Engineer: This site on a bacterial glutaredoxin domain-containing protein mixes lysines and aspartates with tryptophan, methionine and valine, so an antibody Fv must accommodate both charges as well as nonpolar surface.

Target: MKHIIVYVKTGCPWCIGVTNLLKEKGVAHEERNVTQNKAFMDEMVQKSGQSKAPTLDIDGHILADSDKEQVAAYLGL

Starting Fv: VH: QVQLVQSGAEVKKPGASVKVSCKAFGYTDDDLPIHWVRQAPGQGLEWVGWIIPGYGITNYAQKFQGRVTMTRDTSISTAYMELSRLRSDDTAVYYCARDDWDGYAMEIWGQGTMVTVSS VL: DIQMTQSPSSVSASVGDRVTIACRASESVRHYLNWYQQRPGKAPQLLIYAIDILQSGVPSRFSGSGSGTDFTLTINSLQPEDFATYYCQQNYRLPITFGGGTKLEIK

Predicted complex (target, then binder):
Amino acid sequence: MKHIIVYVKTGCPWCIGVTNLLKEKGVAHEERNVTQNKAFMDEMVQKSGQSKAPTLDIDGHILADSDKEQVAAYLGL
Amino acid sequence: QVQLVQSGAEVKKPGASVKVSCKAFGYTDDDLPIHWVRQAPGQGLEWVGWIIPGYGITNYAQKFQGRVTMTRDTSISTAYMELSRLRSDDTAVYYCARDDWDGYAMEIWGQGTMVTVSS
Amino acid sequence: DIQMTQSPSSVSASVGDRVTIACRASESVRHYLNWYQQRPGKAPQLLIYAIDILQSGVPSRFSGSGSGTDFTLTINSLQPEDFATYYCQQNYRLPITFGGGTKLEIK
């Protein structure tokens, strides 16, 4: 079972697309909203080297600057 | 409303360095990249790199790797681009630009700084 | 690097015309496709982001369309102030790259 963290920004359509995909496919994940929590922004930037959302941490593999198609491809969904 | 104001025009000789500043006025967010984009006379736009001021994290186009250094002083809301070992084909207008909050695009642009490299 | 190719490189048109400008990416840039307008002697300005979303203050005669690798900027009912150079730009992968530009000249 993969440990998935999804860093999201409030109102981000691509973030919503990714989180909806994961929910639809029954993939467990933790959402961390960087708009509302500076510590989560710090985590996302340190992991990805970018300030863009959504960013996923999938068992330590970072998918920065992603969308639902990229996430589906990586996870085999 | 955010405004980016750049330092004035520079004339340099080949082999010298130039440091251009980009000061943000109004509400600003140090978590957003400041890009540097240049435009040689009569030419298109070329991305040089970016810095995320709050973190000091940079990314440079490979063409400029080893010659460009981007820095910041967040206490005065200012980003800098320094380009070394200048050559005549570095003659260009250098723009700074800041991303929108969501990271879609370069939303706010400075007025540009003309750098002329001539012997 | 993702190469962005614009066509045409220049176009002359009359006030009131419809103008289209094409932009092609060498690989998919998904929705990370933006358009900038640069008037002579001025900095570029964001016109359209995420393929088809108009930046605040941009007149509705401008529109964007496309997907993946093929994108179009359309100006309906061309106005004199639309005389400018237009650039597409991908923000999907570093390094960020721009199209070569399309210079729009008003007849």

Analyst: Every structure and binding outcome here is computed, not measured. Numbering runs sequentially along each chain.

Engineer: Heavy-chain Trp101 rests against target Lys9, Thr35 and Met41, and its backbone hydrogen-bonds to that lysine. What does W101S do?

Analyst: It ranks far worse, with no reliable pose. Serine probably supplies too little surface to replace the indole.

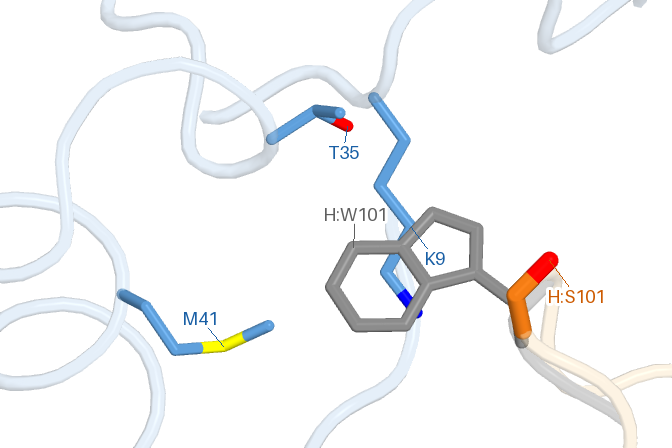
Heavy-chain W101S with target Lys9, Thr35 and Met41, showing the old side chain gray, the new orange and target residues blue. Only one of the repeated predictions is pictured each time, with dashes for its possible hydrogen bonds; the description keeps to bonds found in a majority of the models.

Engineer: Light-chain Tyr32 touches and hydrogen-bonds to target Asp65. How about Y32K?

Analyst: Predicted affinity is higher, making this the incumbent. Lysine forms a salt bridge with target Asp65 and hydrogen-bonds to its backbone. Charge pairing likely outweighs a lost backbone bond from light-chain Asn91 to target Lys52.

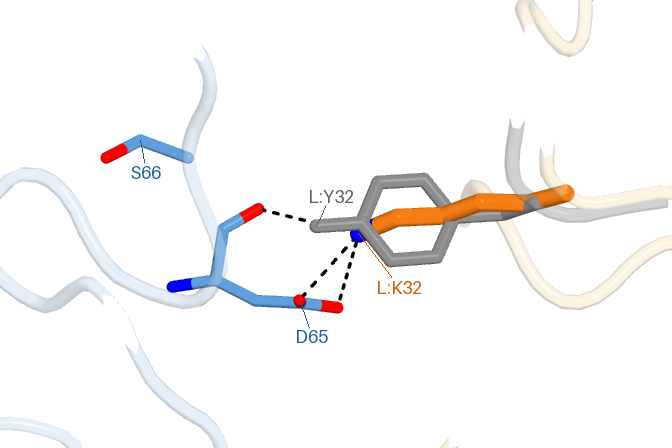
Light-chain Y32K with target Asp65 and Ser66.

Engineer: Heavy-chain Gly103 grazes target Lys52. And G103P?

Analyst: It comes out behind in the prediction. Proline only brushes target Trp14. Despite gains elsewhere, heavy-chain Trp101 loses its bond to target Lys9 and contact with Met41, suggesting that proline distorts the loop.

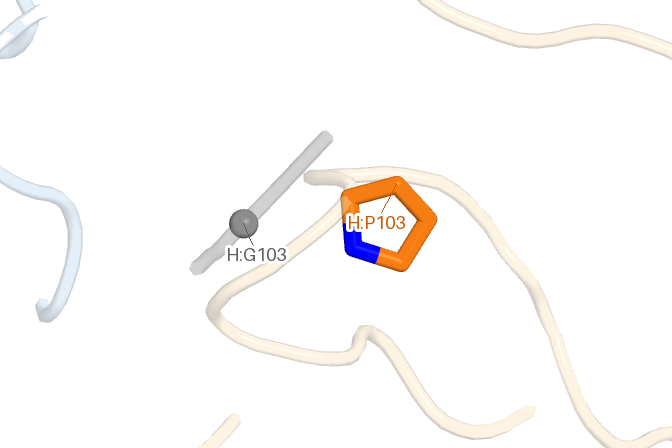
Heavy-chain G103P, with the old binder laid onto the new pose.

Engineer: What about heavy-chain W101L, replacing the tryptophan against target Lys9, Thr35 and Met41?

Analyst: Predicted affinity is lower. Leucine keeps the backbone bond but loses the packing, so hydrophobicity without the ring's reach seems insufficient.

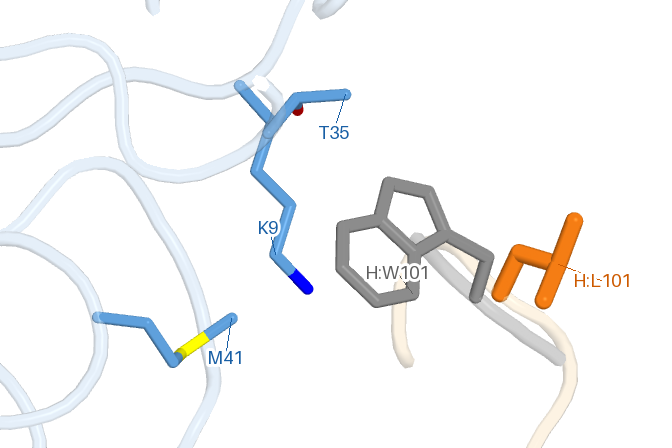
Heavy-chain W101L with target Lys9, Thr35 and Met41.

Engineer: A candidate combines heavy-chain I52H, Y55K and I57L with light-chain K32H. On the target, the isoleucines touch Gln50 and Gly49 respectively, the tyrosine meets Lys38, Asp42 and Val45, and the lysine pairs with Asp65. The result?

Analyst: It ranks far worse and yields no dependable pose. Lost packing and charge pairing are plausible causes, but no substitution can be singled out.

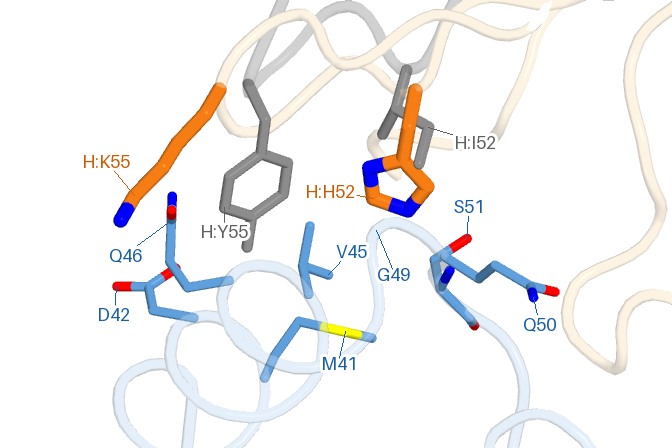
Heavy-chain Y55K and I52H laid onto the earlier pose, with target Met41, Asp42, Val45 and Gln50.

Engineer: Heavy-chain Asp102 scarcely reaches target Lys9. How does D102L fare?

Analyst: It comes out ahead in the prediction and is kept. Leucine settles against target Lys9 and Cys12, which suggests a preference for nonpolar surface there. The heavy-chain Gly103 backbone also bonds to target Lys52, while heavy-chain Trp50 leaves target Gln50.

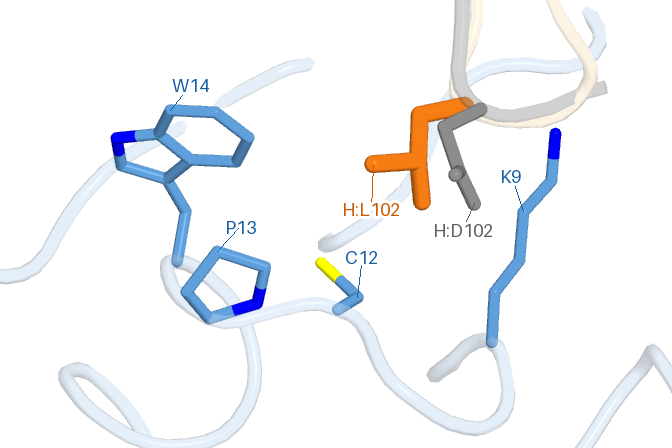
Heavy-chain D102L with target Lys9, Cys12, Pro13 and Trp14.

Engineer: Heavy-chain Tyr55 hydrogen-bonds to target Lys38 and Asp42 and lies against Asp42 and Val45. What happens with Y55F?

Analyst: It is computed to be unfavorable. The ring keeps its packing and adds target Gln46, but the hydrogen bonds vanish, so the hydroxyl probably matters.

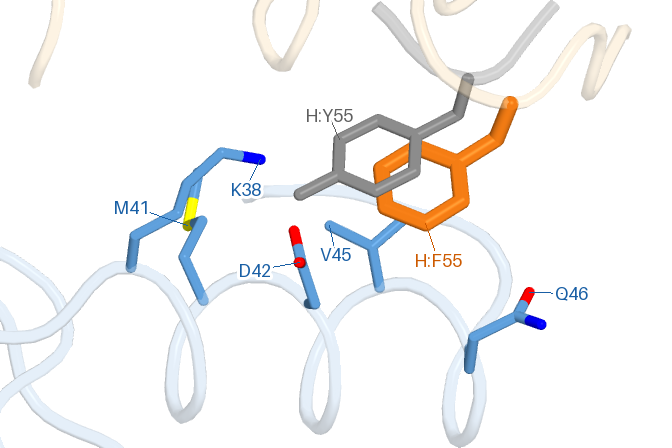
Heavy-chain Y55F with target Lys38, Asp42, Val45 and Gln46.

Engineer: Consider heavy-chain W50Q and W101D with light-chain R30W and H31I. In order, the old residues graze target Gly49, engage Lys9, meet Glu69 and Gln70, and touch Trp14.

Analyst: Predicted affinity is far lower. On the target, glutamine finds no stable partner, aspartate keeps only the backbone bond to Lys9, tryptophan touches Asp67 and Glu69 without arginine's salt bridge, and isoleucine retains Trp14. Several losses may add up.

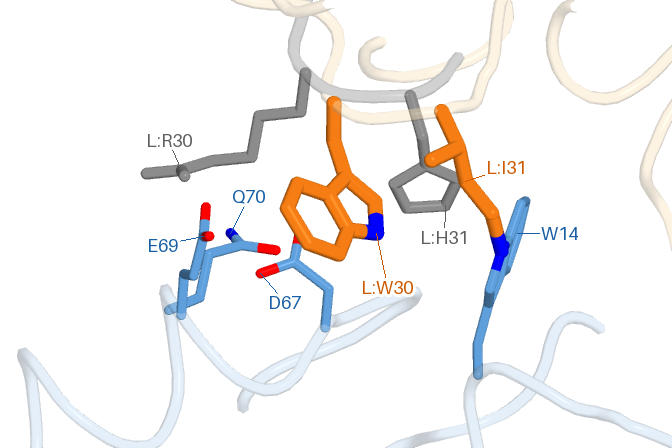
Light-chain R30W and H31I with target Trp14, Asp67, Glu69 and Gln70.

Engineer: And heavy-chain Y55F, W101N, G103A and Y104I? Those positions meet the target's Asp42 patch, Lys9, Lys52 and Trp14, respectively.

Analyst: That candidate ranks worse. Alanine contacts target Ser51 and Lys52, and isoleucine keeps target Trp14. Phenylalanine again lacks the hydrogen bonds and asparagine loses the indole's packing, either of which could contribute.

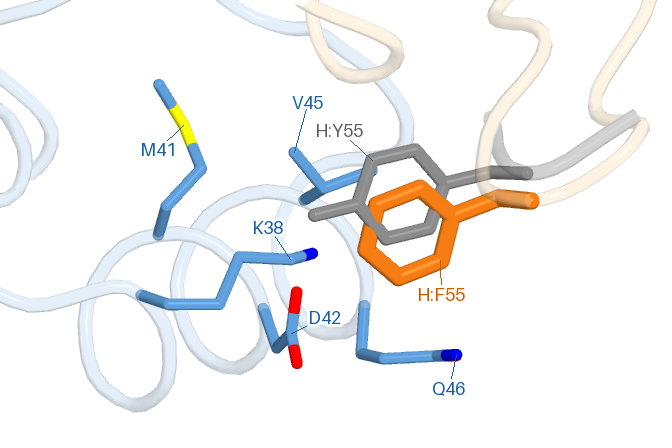
Heavy-chain Y55F with target Lys38, Asp42, Val45 and Gln46.

Engineer: Take heavy-chain D29L and D31Y with light-chain I53F and Y92N. Heavy-chain Asp31 pairs with target Lys38 and contacts Met41 and Ser51, light-chain Tyr92 bonds to target Gln70, and the others lack stable partners.

Analyst: It ranks better and becomes the incumbent. Heavy-chain Tyr31 lies against target Met41 and Ser51, and light-chain Phe53 against target Trp14, while the leucine and asparagine make no lasting contact. Light-chain Arg30 gains hydrogen bonds too. Added packing may help offset lost polar contacts, though the credit belongs to the group.

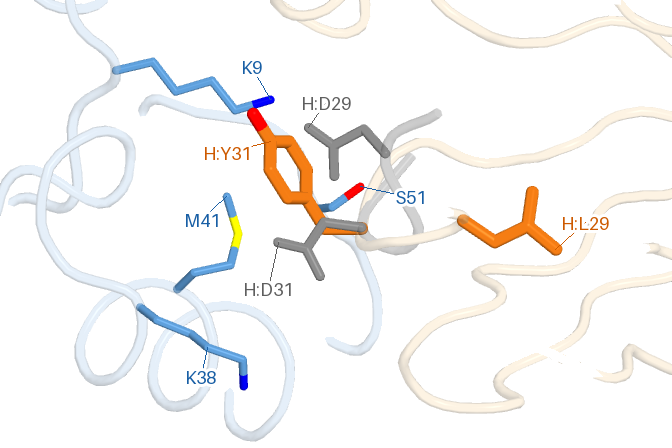
Heavy-chain D31Y and D29L with target Lys9, Lys38, Met41 and Ser51.

Engineer: Heavy-chain Gly103 now skims target Lys9 and Lys52. Does G103T matter?

Analyst: It ranks about level, so the incumbent stays. Threonine grazes target Trp14, while heavy-chain Tyr104 trades that residue for target Lys9 and Lys52, perhaps an even exchange.

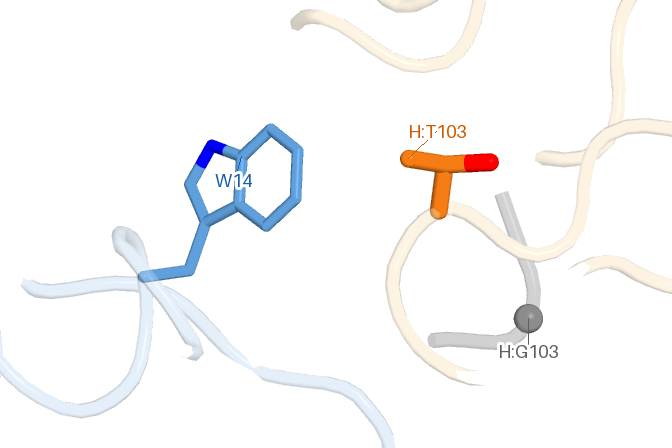
Heavy-chain G103T with target Trp14, the old binder laid onto the new pose.

Engineer: What of heavy-chain Y31S with light-chain R30T? The tyrosine touches target Met41 and Ser51; the arginine engages target Asp65, Asp67 and Gln70.

Analyst: The pair comes out far behind in the prediction. Serine keeps target Met41 and the backbone bond to Ser51, but threonine hardly reaches target Asp67. Losing arginine's salt bridge and hydrogen bonds likely hurts, as may losing the ring.

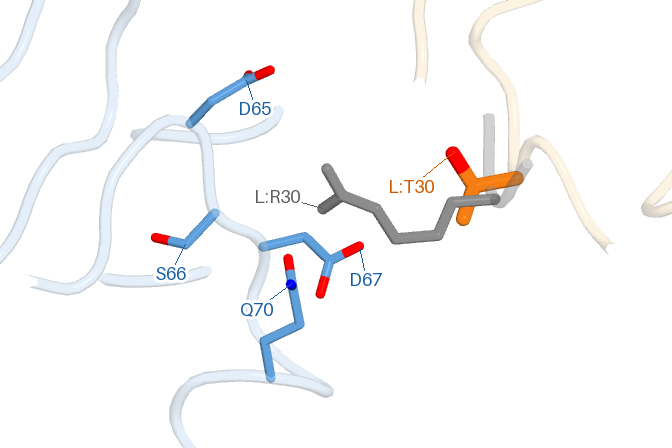
Light-chain R30T with target Asp65, Ser66, Asp67 and Gln70.

Engineer: Suppose heavy-chain W101E joins light-chain R30H, H31I and N91Y. Their current target partners are, in order, Lys9 and Thr10; Asp65, Asp67 and Gln70; Trp14; and Lys52.

Analyst: That is computed to be strongly unfavorable. On the target, glutamate retains only the backbone bond to Lys9, histidine touches Gln70, isoleucine meets Trp14 and Asp67, and tyrosine meets Asp65. These contacts apparently cannot replace the lost indole and polar bonds.

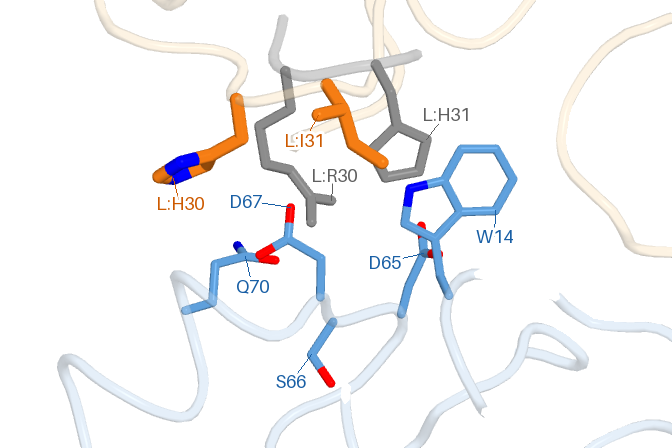
Light-chain R30H and H31I with target Trp14, Asp65, Asp67 and Gln70.

Engineer: How about heavy-chain P33A with light-chain F53I, N91D and N92D? The proline brushes target Ser51, the phenylalanine touches target Trp14, and only the first asparagine has a partner, target Lys52.

Analyst: Predicted affinity is about unchanged, and nothing is kept. Light-chain Asp91 forms a salt bridge with target Lys52, while isoleucine scarcely reaches target Trp14 and the others make no stable contact. Gains and losses may cancel.

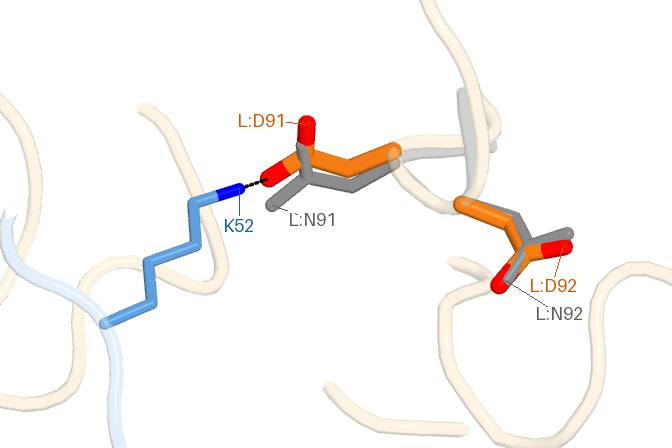
Light-chain N91D and N92D with target Lys52.

Engineer: And light-chain N91E alone, where asparagine hydrogen-bonds to target Lys52?

Analyst: It roughly ties in the prediction, so asparagine stays. Glutamate makes a salt bridge there, whose benefit may be spent on shedding water.

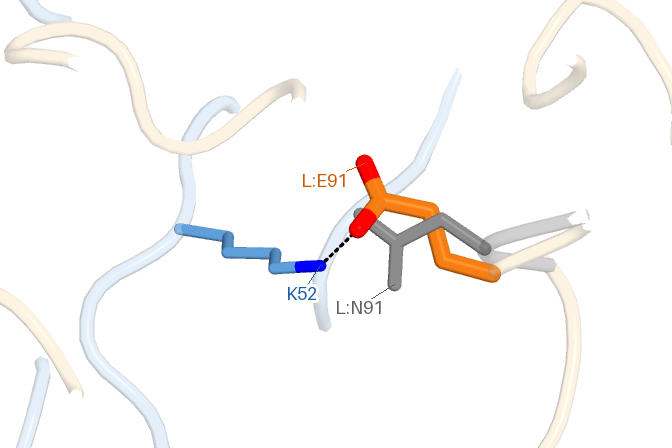
Light-chain N91E with target Lys52.

Engineer: What does heavy-chain G103S do, given glycine's faint contact with target Lys9 and Lys52?

Analyst: It ranks about the same and is not kept. Serine has no lasting partner, and heavy-chain Tyr104 shifts as it does with threonine. The loop seems to tolerate small polar residues.

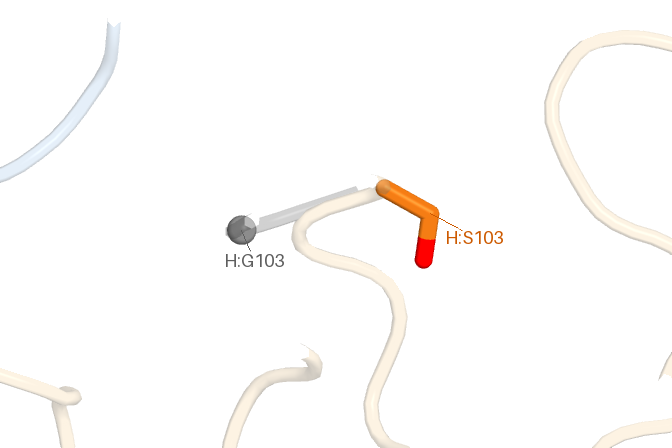
Heavy-chain G103S, with the old binder laid onto the new pose.

Engineer: Heavy-chain Asp30 and Asp100 have no stable target contacts. What about D30G with D100N?

Analyst: The pair is computed to be favorable and is carried forward. Neither new residue holds a contact, so the cause is unclear. Elsewhere, heavy-chain Trp101 gains target Cys12, heavy-chain Tyr104 bonds to target Ala53, and light-chain Phe53 reaches target Pro13, while other contacts lapse. The loops may settle differently.

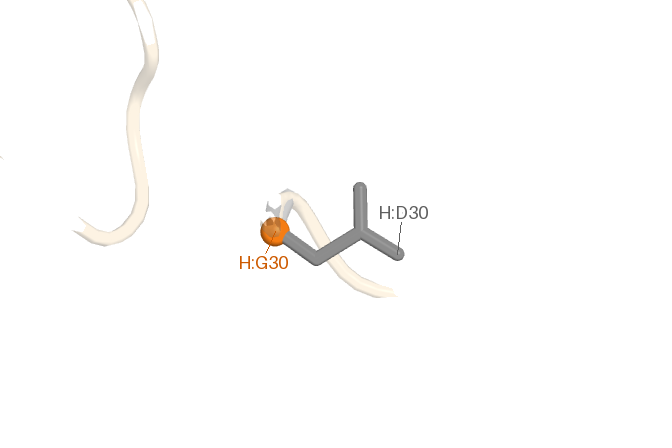
Heavy-chain D30G, with no target residue close enough to draw.

Engineer: Which design is best overall?

Analyst: This incumbent, whose predicted affinity is far higher than the starting design's. It carries heavy-chain D29L, D30G, D31Y, D100N and D102L, plus light-chain Y32K, I53F and Y92N.

Final Fv: VH: QVQLVQSGAEVKKPGASVKVSCKAFGYTLGYLPIHWVRQAPGQGLEWVGWIIPGYGITNYAQKFQGRVTMTRDTSISTAYMELSRLRSDDTAVYYCARDNWLGYAMEIWGQGTMVTVSS VL: DIQMTQSPSSVSASVGDRVTIACRASESVRHKLNWYQQRPGKAPQLLIYAIDFLQSGVPSRFSGSGSGTDFTLTINSLQPEDFATYYCQQNNRLPITFGGGTKLEIK

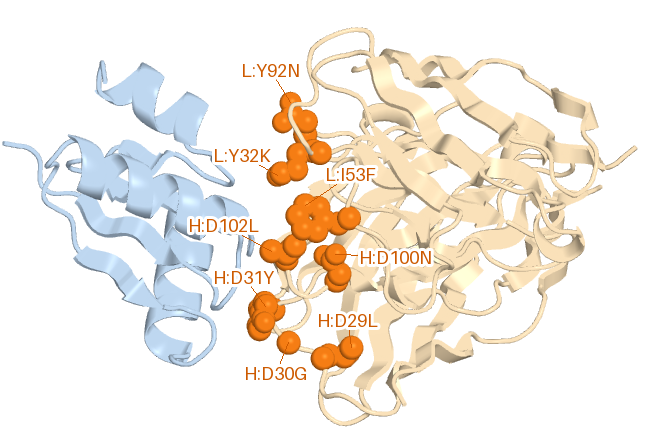
The final complex, with the target pale blue, the binder pale orange and changed side chains as orange spheres.

Engineer: What does this target want from a binder?

Analyst: On the light chain, the predictions favor positive side chains, Arg30 and Lys32, facing target Asp65 and Asp67. Light-chain position 91 can meet target Lys52 with either an amide or an acid. Light-chain His31 and Phe53 and heavy-chain Tyr104 surround target Trp14, although no candidate isolates their value.

On the heavy chain, they favor a large aromatic at 101 and a nonpolar residue at 102 beside the target's Lys9 to Cys12 loop, and Tyr55 with its hydroxyl toward target Asp42. Heavy-chain Tyr31 against target Met41 has support only in combination. The predictions argue against shrinking heavy-chain Trp101, removing that hydroxyl or putting proline at heavy-chain 103, and every combination that replaces light-chain Arg30 ranks far worse.